The target is a GGDEF domain-containing protein from Desulfobacterales, possibly a single domain of it: MREKREKPNTCIHTPVSFKVLIEQERARVHRSGHHFTLLLFRLANSDALEEDLHKILFPTIMRRIRKIDQLGLYDENHIGLLLPHTAVEGARKLADELYRIVPIGEHVETSEFYVYP

The starting design is a minibinder of 94 residues: QDEDESTFGIPPERNGHYREMIKYIRVEKELLEKAIKVAIKVAEEKAKEGLYVRVNVDKKRRIIKVIVEEDGGTTDFDKLFKEIFKEFDEELAK

This is the structural model for those sequences.
């Protein structure tokens, strides 16, 4: 029996990989006429961040996003969420929900939203 | 819900390339009312410079959000928020 390869929300993208995904989504928008929002969380530097990131932040975010959404490291200070078919209002709602989860909110200094196109 | 929001400046039209940044401020209960006044003062000053700024307050959670929005703008949000927080910290310390 051949085992299925299944990694929809288990992959945390590197900064390089995440930026490739952004460019791929730009191309899809060009063809389909939808939009996407890029949500960036700036993280506070703390001793607990590395452990909390893998044990709490990533799993919690993964549970809250759709299969078509992408989660990654945007750079050394930011987590990125690529949200296809999502206007800024939907992205803001997601950011608010995540921020209210205490371990996440304690690590987040800012949220930034970029709507494409 | 129990959030209060004040807005300063002229809202941007949504013409594409919309950008928004939210800075979260958490303060102890004793400083909350002072922190709100300082955030509003700073937001008013930035609006006079041509920015659209919102201040959102959740008193129950003691979270203040300072929000800047632009459509098609090129403002360096990192630099802007460094200036905002420097002024905020200076005013709060008085």
């Amino acid at each position: 029996m051949r085992e299925k390869r299944e990694k929809p929300n288990t992959c945390i993208h590197t900064p390089v990989s995440f930026k490739v995904l952004i460019e791929q989504e730009r191309a899809r928008v060009h063809r389909s006429g939808h939009h996407f929002t890029l949500l960036l969380f700036r993280l506070a530097n703390s001793d607990a961040l590395e452990e909390d990131l893998h044990k709490i932040l990533f799993p919690t975010i993964m549970r809250r996003i759709r299969k078509i959404d992408q989660l990654g490291l945007y750079d050394e200070n930011h987590i990125g969420l690529l949200l296809p078919h999502t206007a800024v209002e939907g992205a803001r709602k997601l950011a608010d929900e995540l921020y209210r989860i205490v371990p996440i909110g304690e690590h987040v200094e800012t949220s930034e939203f970029y709507v494409y196109p | 819900q129990d959030e209060d929001e004040s807005t300063f400046g002229i809202p941007p039209e949504r013409n594409g390339h919309y950008r928004e940044m939210i800075k979260y401020i958490r303060v102890e209960k004793e400083l909350l009312e002072k922190a709100i006044k300082v955030a509003i003062k700073v937001a008013e000053e930035k609006a006079k410079e041509g920015l659209y700024v919102r201040v959102n307050v959740d008193k129950k959670r003691r979270i203040i959000k300072v929000i800047v929005e632009e459509d098609g703008g090129t403002t360096d949000f990192d630099k802007l928020f460094k200036e905002i927080f420097k002024e905020f910290d200076e005013e709060l310390a008085k």

The site centers on a target strand running from Glu109 to Val115, the loop residue Pro117 beyond it, and a neighboring helical surface bearing Val88, Glu89, Arg92, Asp96, Tyr99 and Arg100. The binder's second strand pairs with the target strand through backbone hydrogen bonds. All structures and binding effects here are computational predictions, with no experimental measurement behind them. Each trial mutates the best binder so far, called the working design, and is compared with it.

The first trial models arginine in place of Lys23, a residue of the pairing strand that rests against target Thr110. It appears to enhance predicted binding, and the mutation enters the working design. Arg23 keeps that contact and adds a hydrogen bond to the backbone of target Glu109, probably thanks to its longer reach. The binder's second helix also engages, with Phe77 meeting target Glu112 and Tyr114 and Phe81 meeting Thr110, while binder Met21 loses touch with Thr110.

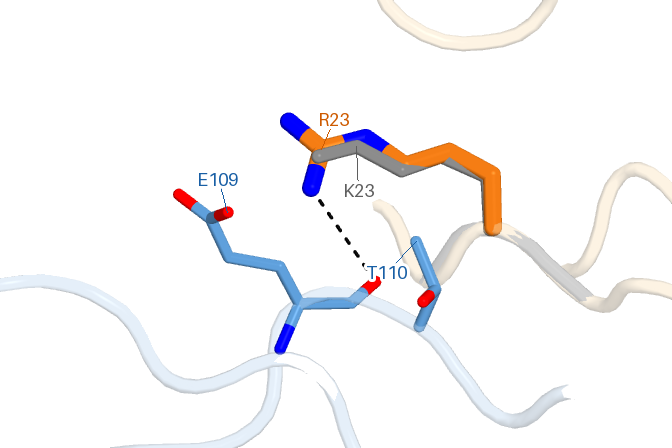
Arginine in place of Lys23 near target Glu109 and Thr110, with the old side chain gray, the new one orange and target residues blue. Each close-up shows one of several predicted models, with close polar atoms joined by dashes; the text follows the consensus of the predictions, so the two can differ.

Next, the binder is changed by isoleucine in place of Gly16, a loop residue that only grazes target Pro117. What follows for predicted binding is impairment. Isoleucine makes no more of Pro117 than glycine does, and binder Phe77 loses target Tyr114. A branched side chain may restrict a loop that benefits from glycine's freedom.

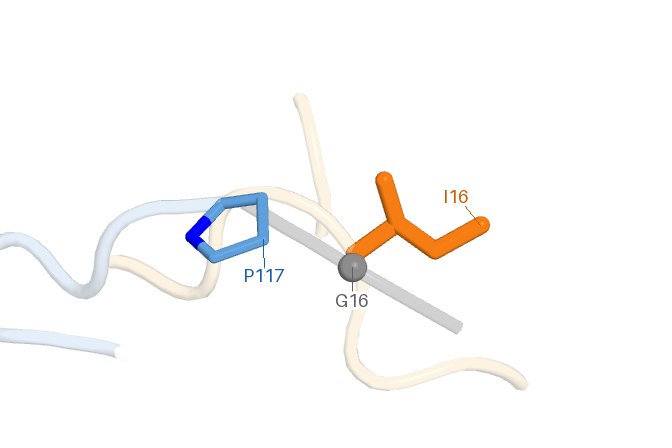
Isoleucine in place of Gly16, beside target Pro117.

Trial 3 puts lysine in place of Glu33, which sits in the first helix with no lasting target contact. Computed engagement is reduced relative to the working design. Lysine makes no contact either, yet the binder's outlying links disappear: the salt bridges from Glu3 to target Arg100 and from Arg14 to target Glu89, and the backbone bond from His17 to target Pro117. The local contacts do not explain this distant effect.

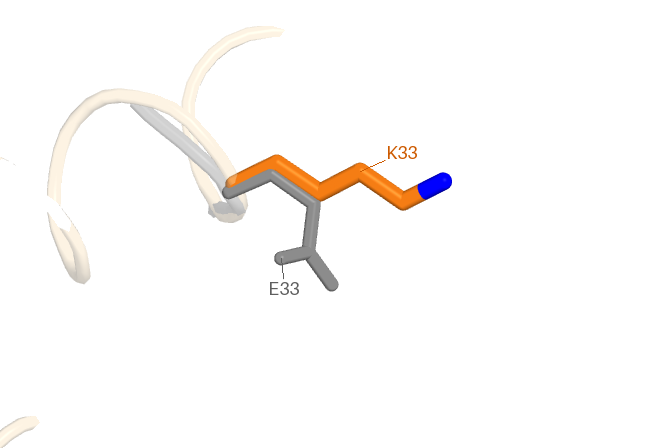
Lysine in place of Glu33, with no target residue near enough to draw.

Binder Tyr24 nestles among target Tyr99, Val108, Thr110 and Ser111, hydrogen-bonds to Ser111, and pairs with the backbone of Glu109. With leucine in place of Tyr24, predicted binding is greatly reduced. Leucine keeps only the Tyr99 contact and the backbone bond. The binder shifts and loses the same outlying links, although its Glu13 and Met21 pick up contacts. Being hydrophobic seems insufficient here without tyrosine's broad ring and hydroxyl.

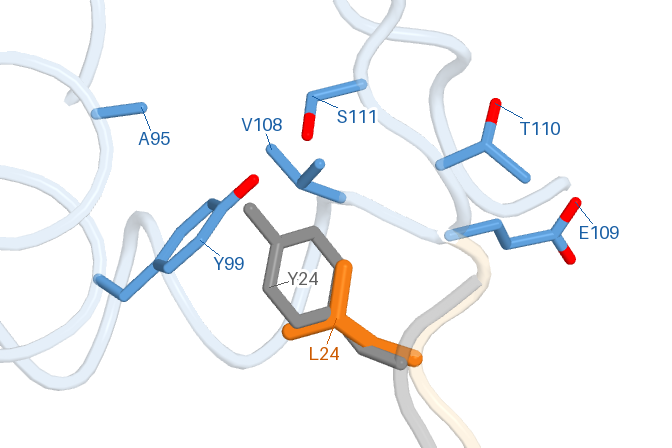
Leucine in place of Tyr24, amid target Ala95, Tyr99 and Val108 through Ser111.

Trial 5 combines tyrosine in place of Asp4, which has no regular target partner, with phenylalanine in place of His17, which lies against target Tyr116 and Pro117 and bonds to the latter's backbone. For this variant, the predicted affinity holds roughly steady, and the working design stays as it is. Tyr4 finds no partner, while Phe17 reproduces histidine's contacts, suggesting that either ring can serve. Binder Phe77 and Phe81 lose their packing contacts without an evident net cost.

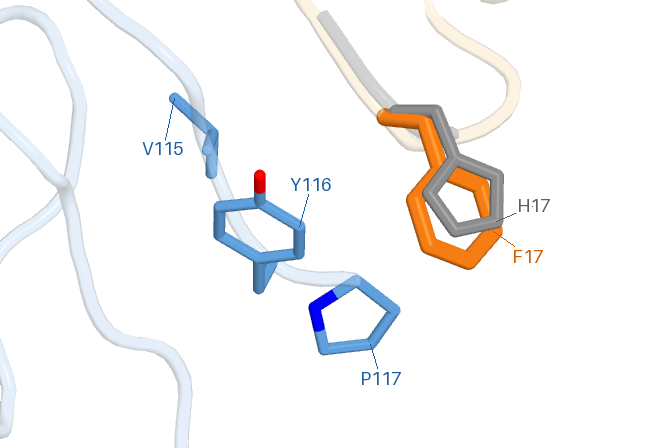
Phenylalanine in place of His17, near target Val115, Tyr116 and Pro117.

Trial 6 models serine in place of Glu20, which forms a salt bridge with target Arg92 and meets Phe113 through both side chain and backbone. This appears to impair predicted binding. Only the backbone bond survives, and binder Phe77 loses target Tyr114. Serine is presumably too short to cover Phe113, and it has no charge to offer Arg92.

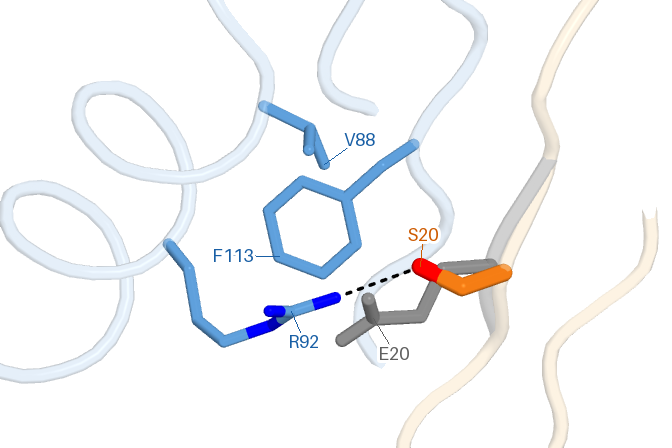
Serine in place of Glu20, with target Val88, Arg92 and Phe113.

The binder next receives arginine in place of Tyr18 and lysine in place of Arg26. Tyr18 covers target Val88 and Val115 and pairs with the Val115 backbone, while Arg26 leans on target Tyr99 and hydrogen-bonds to it. The predicted consequence is severe impairment. Arg18 retains Val115 but gives up Val88. It forms a salt bridge with target Glu89 as binder Arg14 loses its own, and brings positive charge close to target Arg92. Lys26 holds no contact. Either mutation could be costly, and this trial cannot separate them.

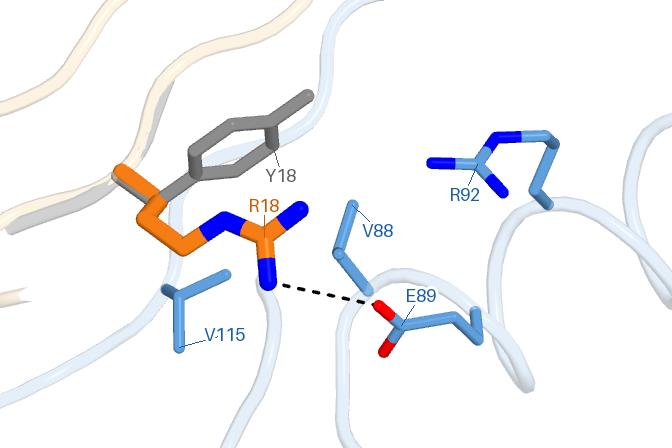
Arginine in place of Tyr18, near target Val88, Glu89, Arg92 and Val115.

Trial 8 pairs methionine in place of Lys65, the salt-bridge partner of target Asp96, with leucine in place of Phe77, which rests on target Glu112 and Tyr114. Modeled engagement falls far below that of the working design. Neither new side chain keeps a target contact, and the binder shifts, trading its outlying links for new hydrogen bonds to the target backbone. A charge pair and an aromatic contact vanish together, so the share of each is unknown.

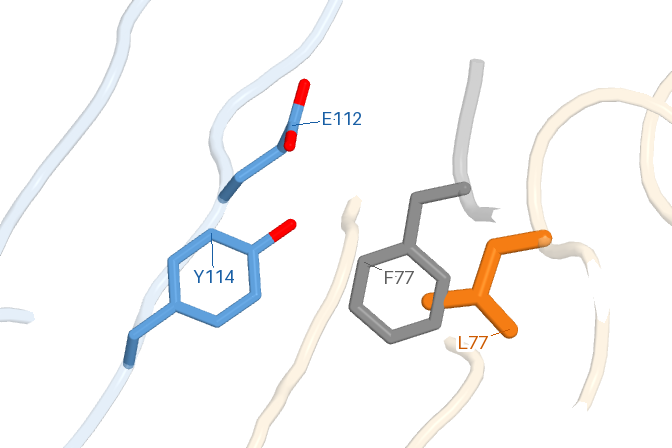
Leucine in place of Phe77, opposite target Glu112 and Tyr114.

Trial 9 returns to the binder's ring over target Val88 and Val115. With valine alone in place of Tyr18, binding is predicted to be sharply reduced. Val18 keeps its backbone bond and packing with Val115 but misses Val88, and neighboring His17 changes how it bonds to target Pro117. Arginine also misses Val88, which suggests that the position needs a broad side chain spanning both target valines.

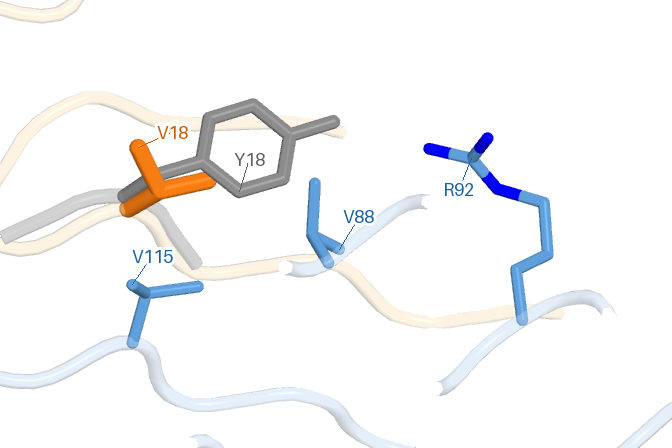
Valine in place of Tyr18, with target Val88, Arg92 and Val115.

Binder Ile22 pairs with the backbone of target Ser111 and sits against Phe113, while binder Arg54 lies near the like-charged target Arg92. For the variant with tyrosine in place of both Ile22 and Arg54, the computed affinity declines steeply. Tyr22 keeps the old contacts and adds packing against Ser111, Tyr54 has no partner, and binder Tyr18 gains a hydrogen bond to Arg92. The outlying links, however, are lost. Crowding at position 22 or a disturbed binder fold is conceivable, but neither mutation is tested alone.

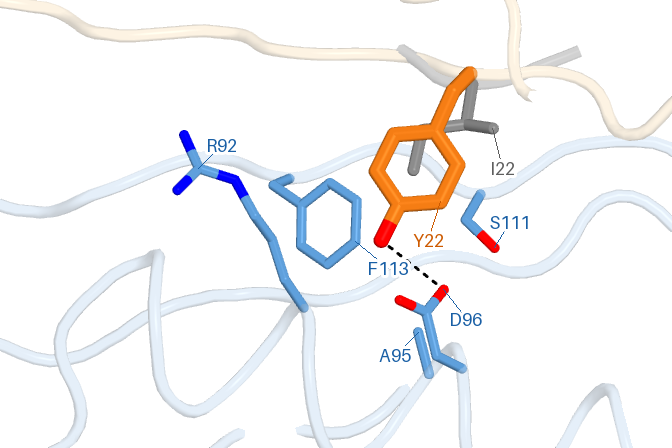
Tyrosine in place of Ile22, among target Arg92, Ala95, Asp96, Ser111 and Phe113.

Trial 11 models aspartate in place of Glu20, the partner of target Arg92 and Phe113, together with asparagine in place of Tyr24, the ring beside target Tyr99 and Val108. The pair appears to impair predicted binding severely, and the binder adopts a different pose. Asp20 still reaches Arg92 and Phe113, but now touches Tyr99 and pairs with the backbone of Ser111, suggesting that the strand has slipped. Asn24 merely brushes target Gly105 and Glu106. Losing the tyrosine is a plausible cause, given the leucine result, though the shorter acid may contribute.

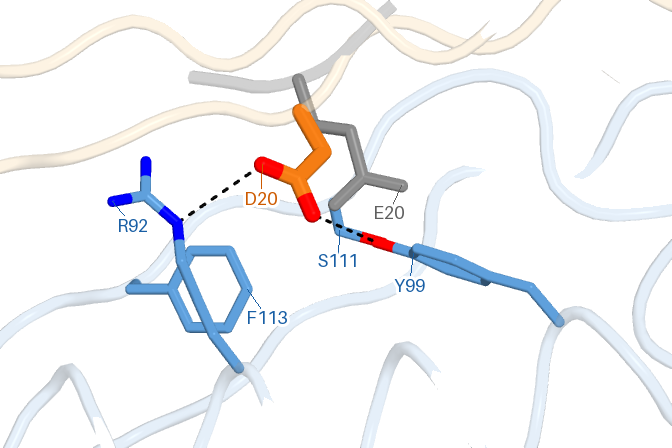
Aspartate in place of Glu20, with the old binder laid onto the new pose near target Arg92, Tyr99, Ser111 and Phe113.

The binder is then changed by isoleucine in place of Arg19, which lies along target Tyr114. A large impairment of binding is predicted. Ile19 still touches Tyr114, but binder His17 loses target Pro117 and binder Tyr24 loses target Val108. Perhaps the branched side chain alters how the strand sits, although its own contact offers no explanation.

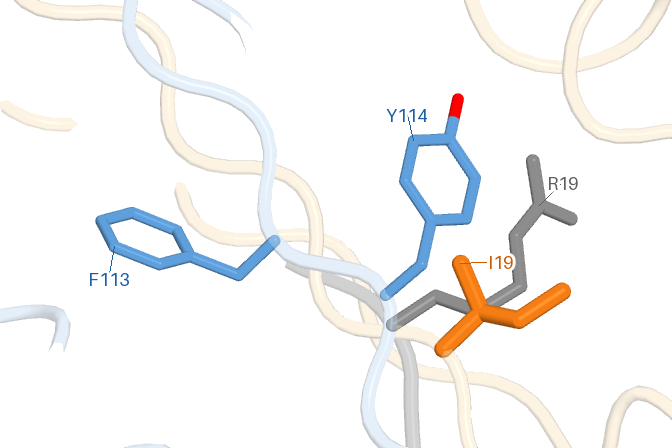
Isoleucine in place of Arg19, beside target Phe113 and Tyr114.

Trial 13 places valine in place of Tyr24, whose ring fits between target Tyr99 and the stretch from Val108 to Ser111. Predicted engagement is greatly reduced, and no reliable binding arrangement emerges, so new contacts cannot be described. Like leucine and asparagine, valine is smaller than tyrosine and lacks a ring, supporting the idea that this residue anchors the strand.

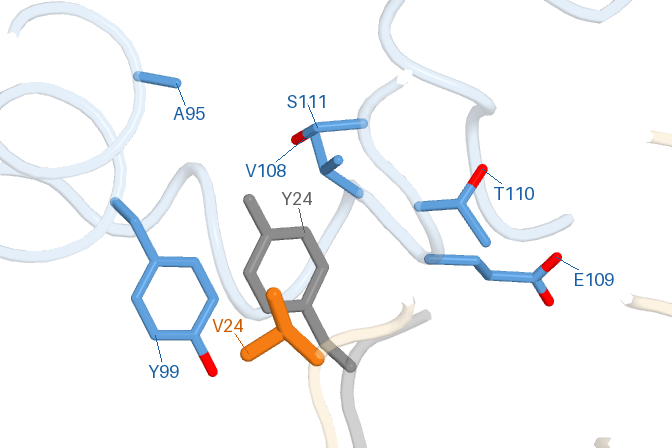
Valine in place of Tyr24, with target Ala95, Tyr99 and Val108 through Ser111.

Binder Phe77 reaches from the second helix to target Glu112 and Tyr114. With methionine in place of Phe77, binding is expected to be reduced. Methionine holds neither contact, and the outlying links of binder Glu3, Arg14 and His17 go too. A flexible chain seems a poor substitute for a flat ring on this surface.

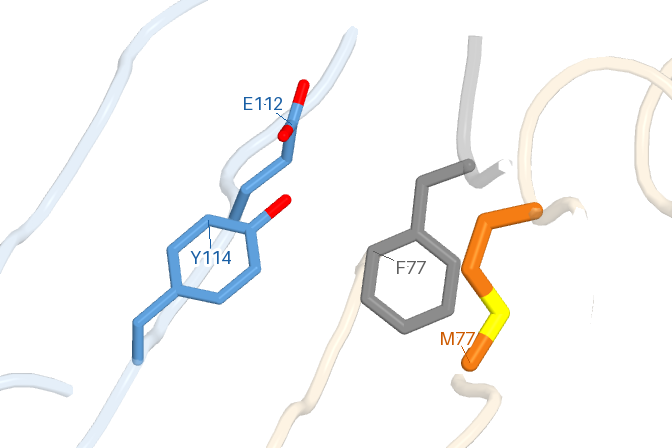
Methionine in place of Phe77, facing target Glu112 and Tyr114.

Next door, binder Asp78 forms a salt bridge with target Arg42 but also lies near the negative Glu112. For the variant with serine in place of Asp78, the modeled affinity is about unchanged, and the mutation is not kept. Ser78 hydrogen-bonds to Arg42. Giving up an attraction and a repulsion together may roughly cancel.

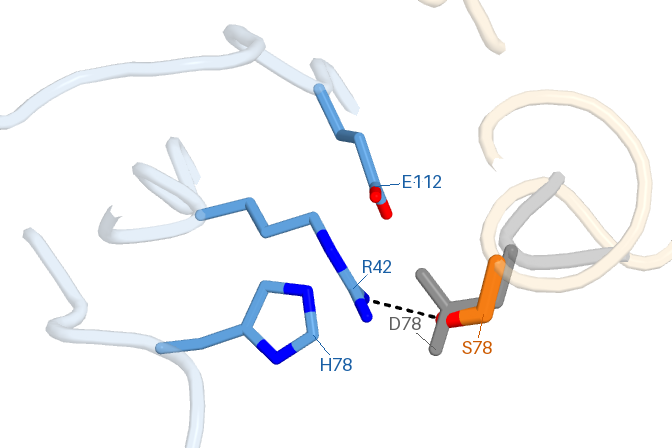
Serine in place of Asp78, near target Arg42, His78 and Glu112.

Trial 16 models alanine in place of Arg26, which both rests on and hydrogen-bonds to target Tyr99. This appears to impair predicted binding greatly. Ala26 makes no lasting contact. Binder His17 loses its backbone bond and Phe77 its packing, although Met21 regains target Thr110. Lysine also fails to hold Tyr99, so arginine's flat guanidinium group probably matters beyond its charge.

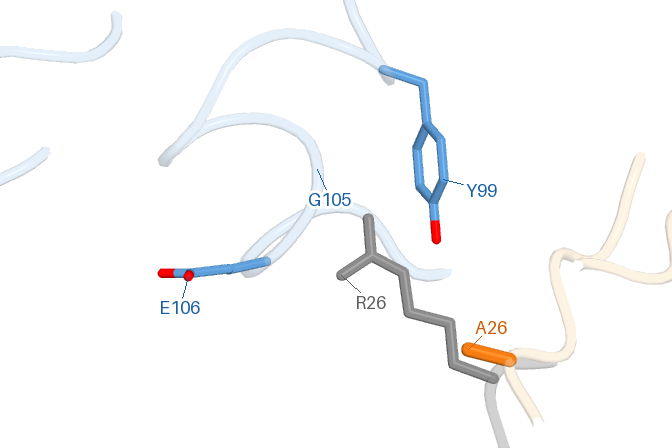
Alanine in place of Arg26, with target Tyr99, Gly105 and Glu106.

Another change to the binder is alanine in place of Phe77, the ring against target Glu112 and Tyr114. The predicted result is impairment. Alanine only skims Glu112, and relief of a repulsion between binder Lys82 and target Arg42 does not compensate. Leucine, methionine and alanine all lose Tyr114, pointing to the value of an aromatic side chain.

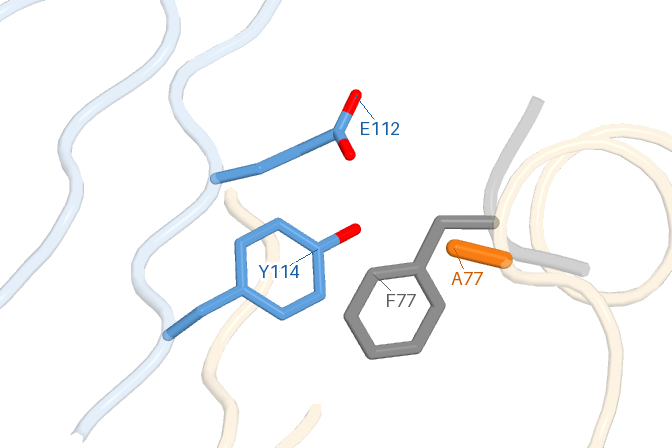
Alanine in place of Phe77, opposite target Glu112 and Tyr114.

Trial 18 combines glycine in place of Ala43, a first-helix residue with no stable target contact, and aspartate in place of Arg61, a loop residue lying against the like-charged target Arg100. Computed engagement improves, and both mutations enter the working design. Gly43 remains without a partner, while Asp61 forms a salt bridge with Arg100. Binder Asp58 and Ile63 also engage Arg100, through a salt bridge and packing respectively, though binder Lys65 now lies near its positive charge. Turning repulsion into attraction is the likely explanation, but no variant isolates it from the glycine.

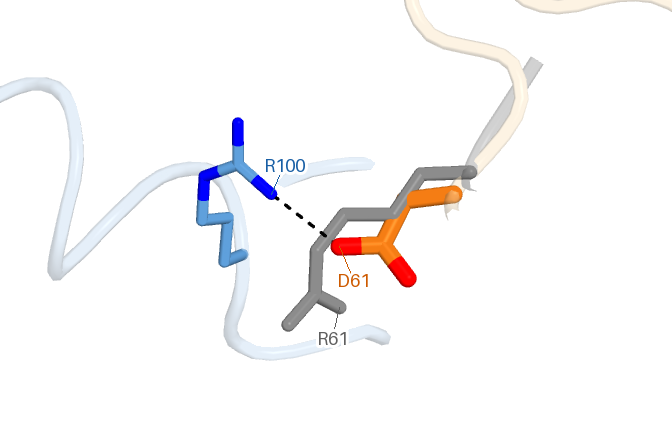
Aspartate in place of Arg61, beside target Arg100.

The best design overall carries arginine in place of Lys23, glycine in place of Ala43 and aspartate in place of Arg61. Its interface is modeled with confidence, and it is predicted to bind far better than the starting design: QDEDESTFGIPPERNGHYREMIRYIRVEKELLEKAIKVAIKVGEEKAKEGLYVRVNVDKKDRIIKVIVEEDGGTTDFDKLFKEIFKEFDEELAK

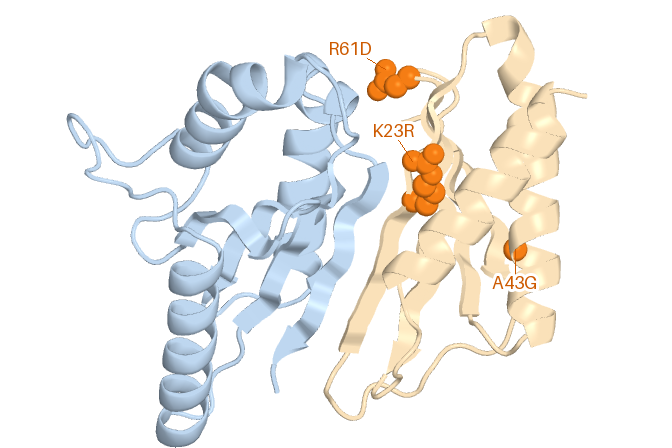
The final complex, with the target pale blue, the binder pale orange and side chains that differ from the start as orange spheres.

For this target, the predictions favor a paired strand whose side chains cover the adjacent surface. Binder position 24 prefers tyrosine beside target Tyr99, Val108 and Ser111, and position 18 prefers tyrosine across target Val88 and Val115. Arginine suits position 26 against target Tyr99, position 23 near the target Glu109 backbone, and position 19 along target Tyr114. Glutamate at 20 serves both target Arg92 and Phe113, while phenylalanine at 77 covers target Glu112 and Tyr114.

With less certainty, since these mutations come in pairs, the predictions favor an acid at binder position 61 facing target Arg100, lysine at 65 facing target Asp96, and isoleucine at 22. Positions 4, 17 and 78 seem more tolerant. The models argue against shrinking the aromatic residues at 18, 24 and 77, shortening Glu20 or Arg26, and putting isoleucine at 16 or 19. They also caution that a residue away from the interface, such as Glu33, is not necessarily free to change.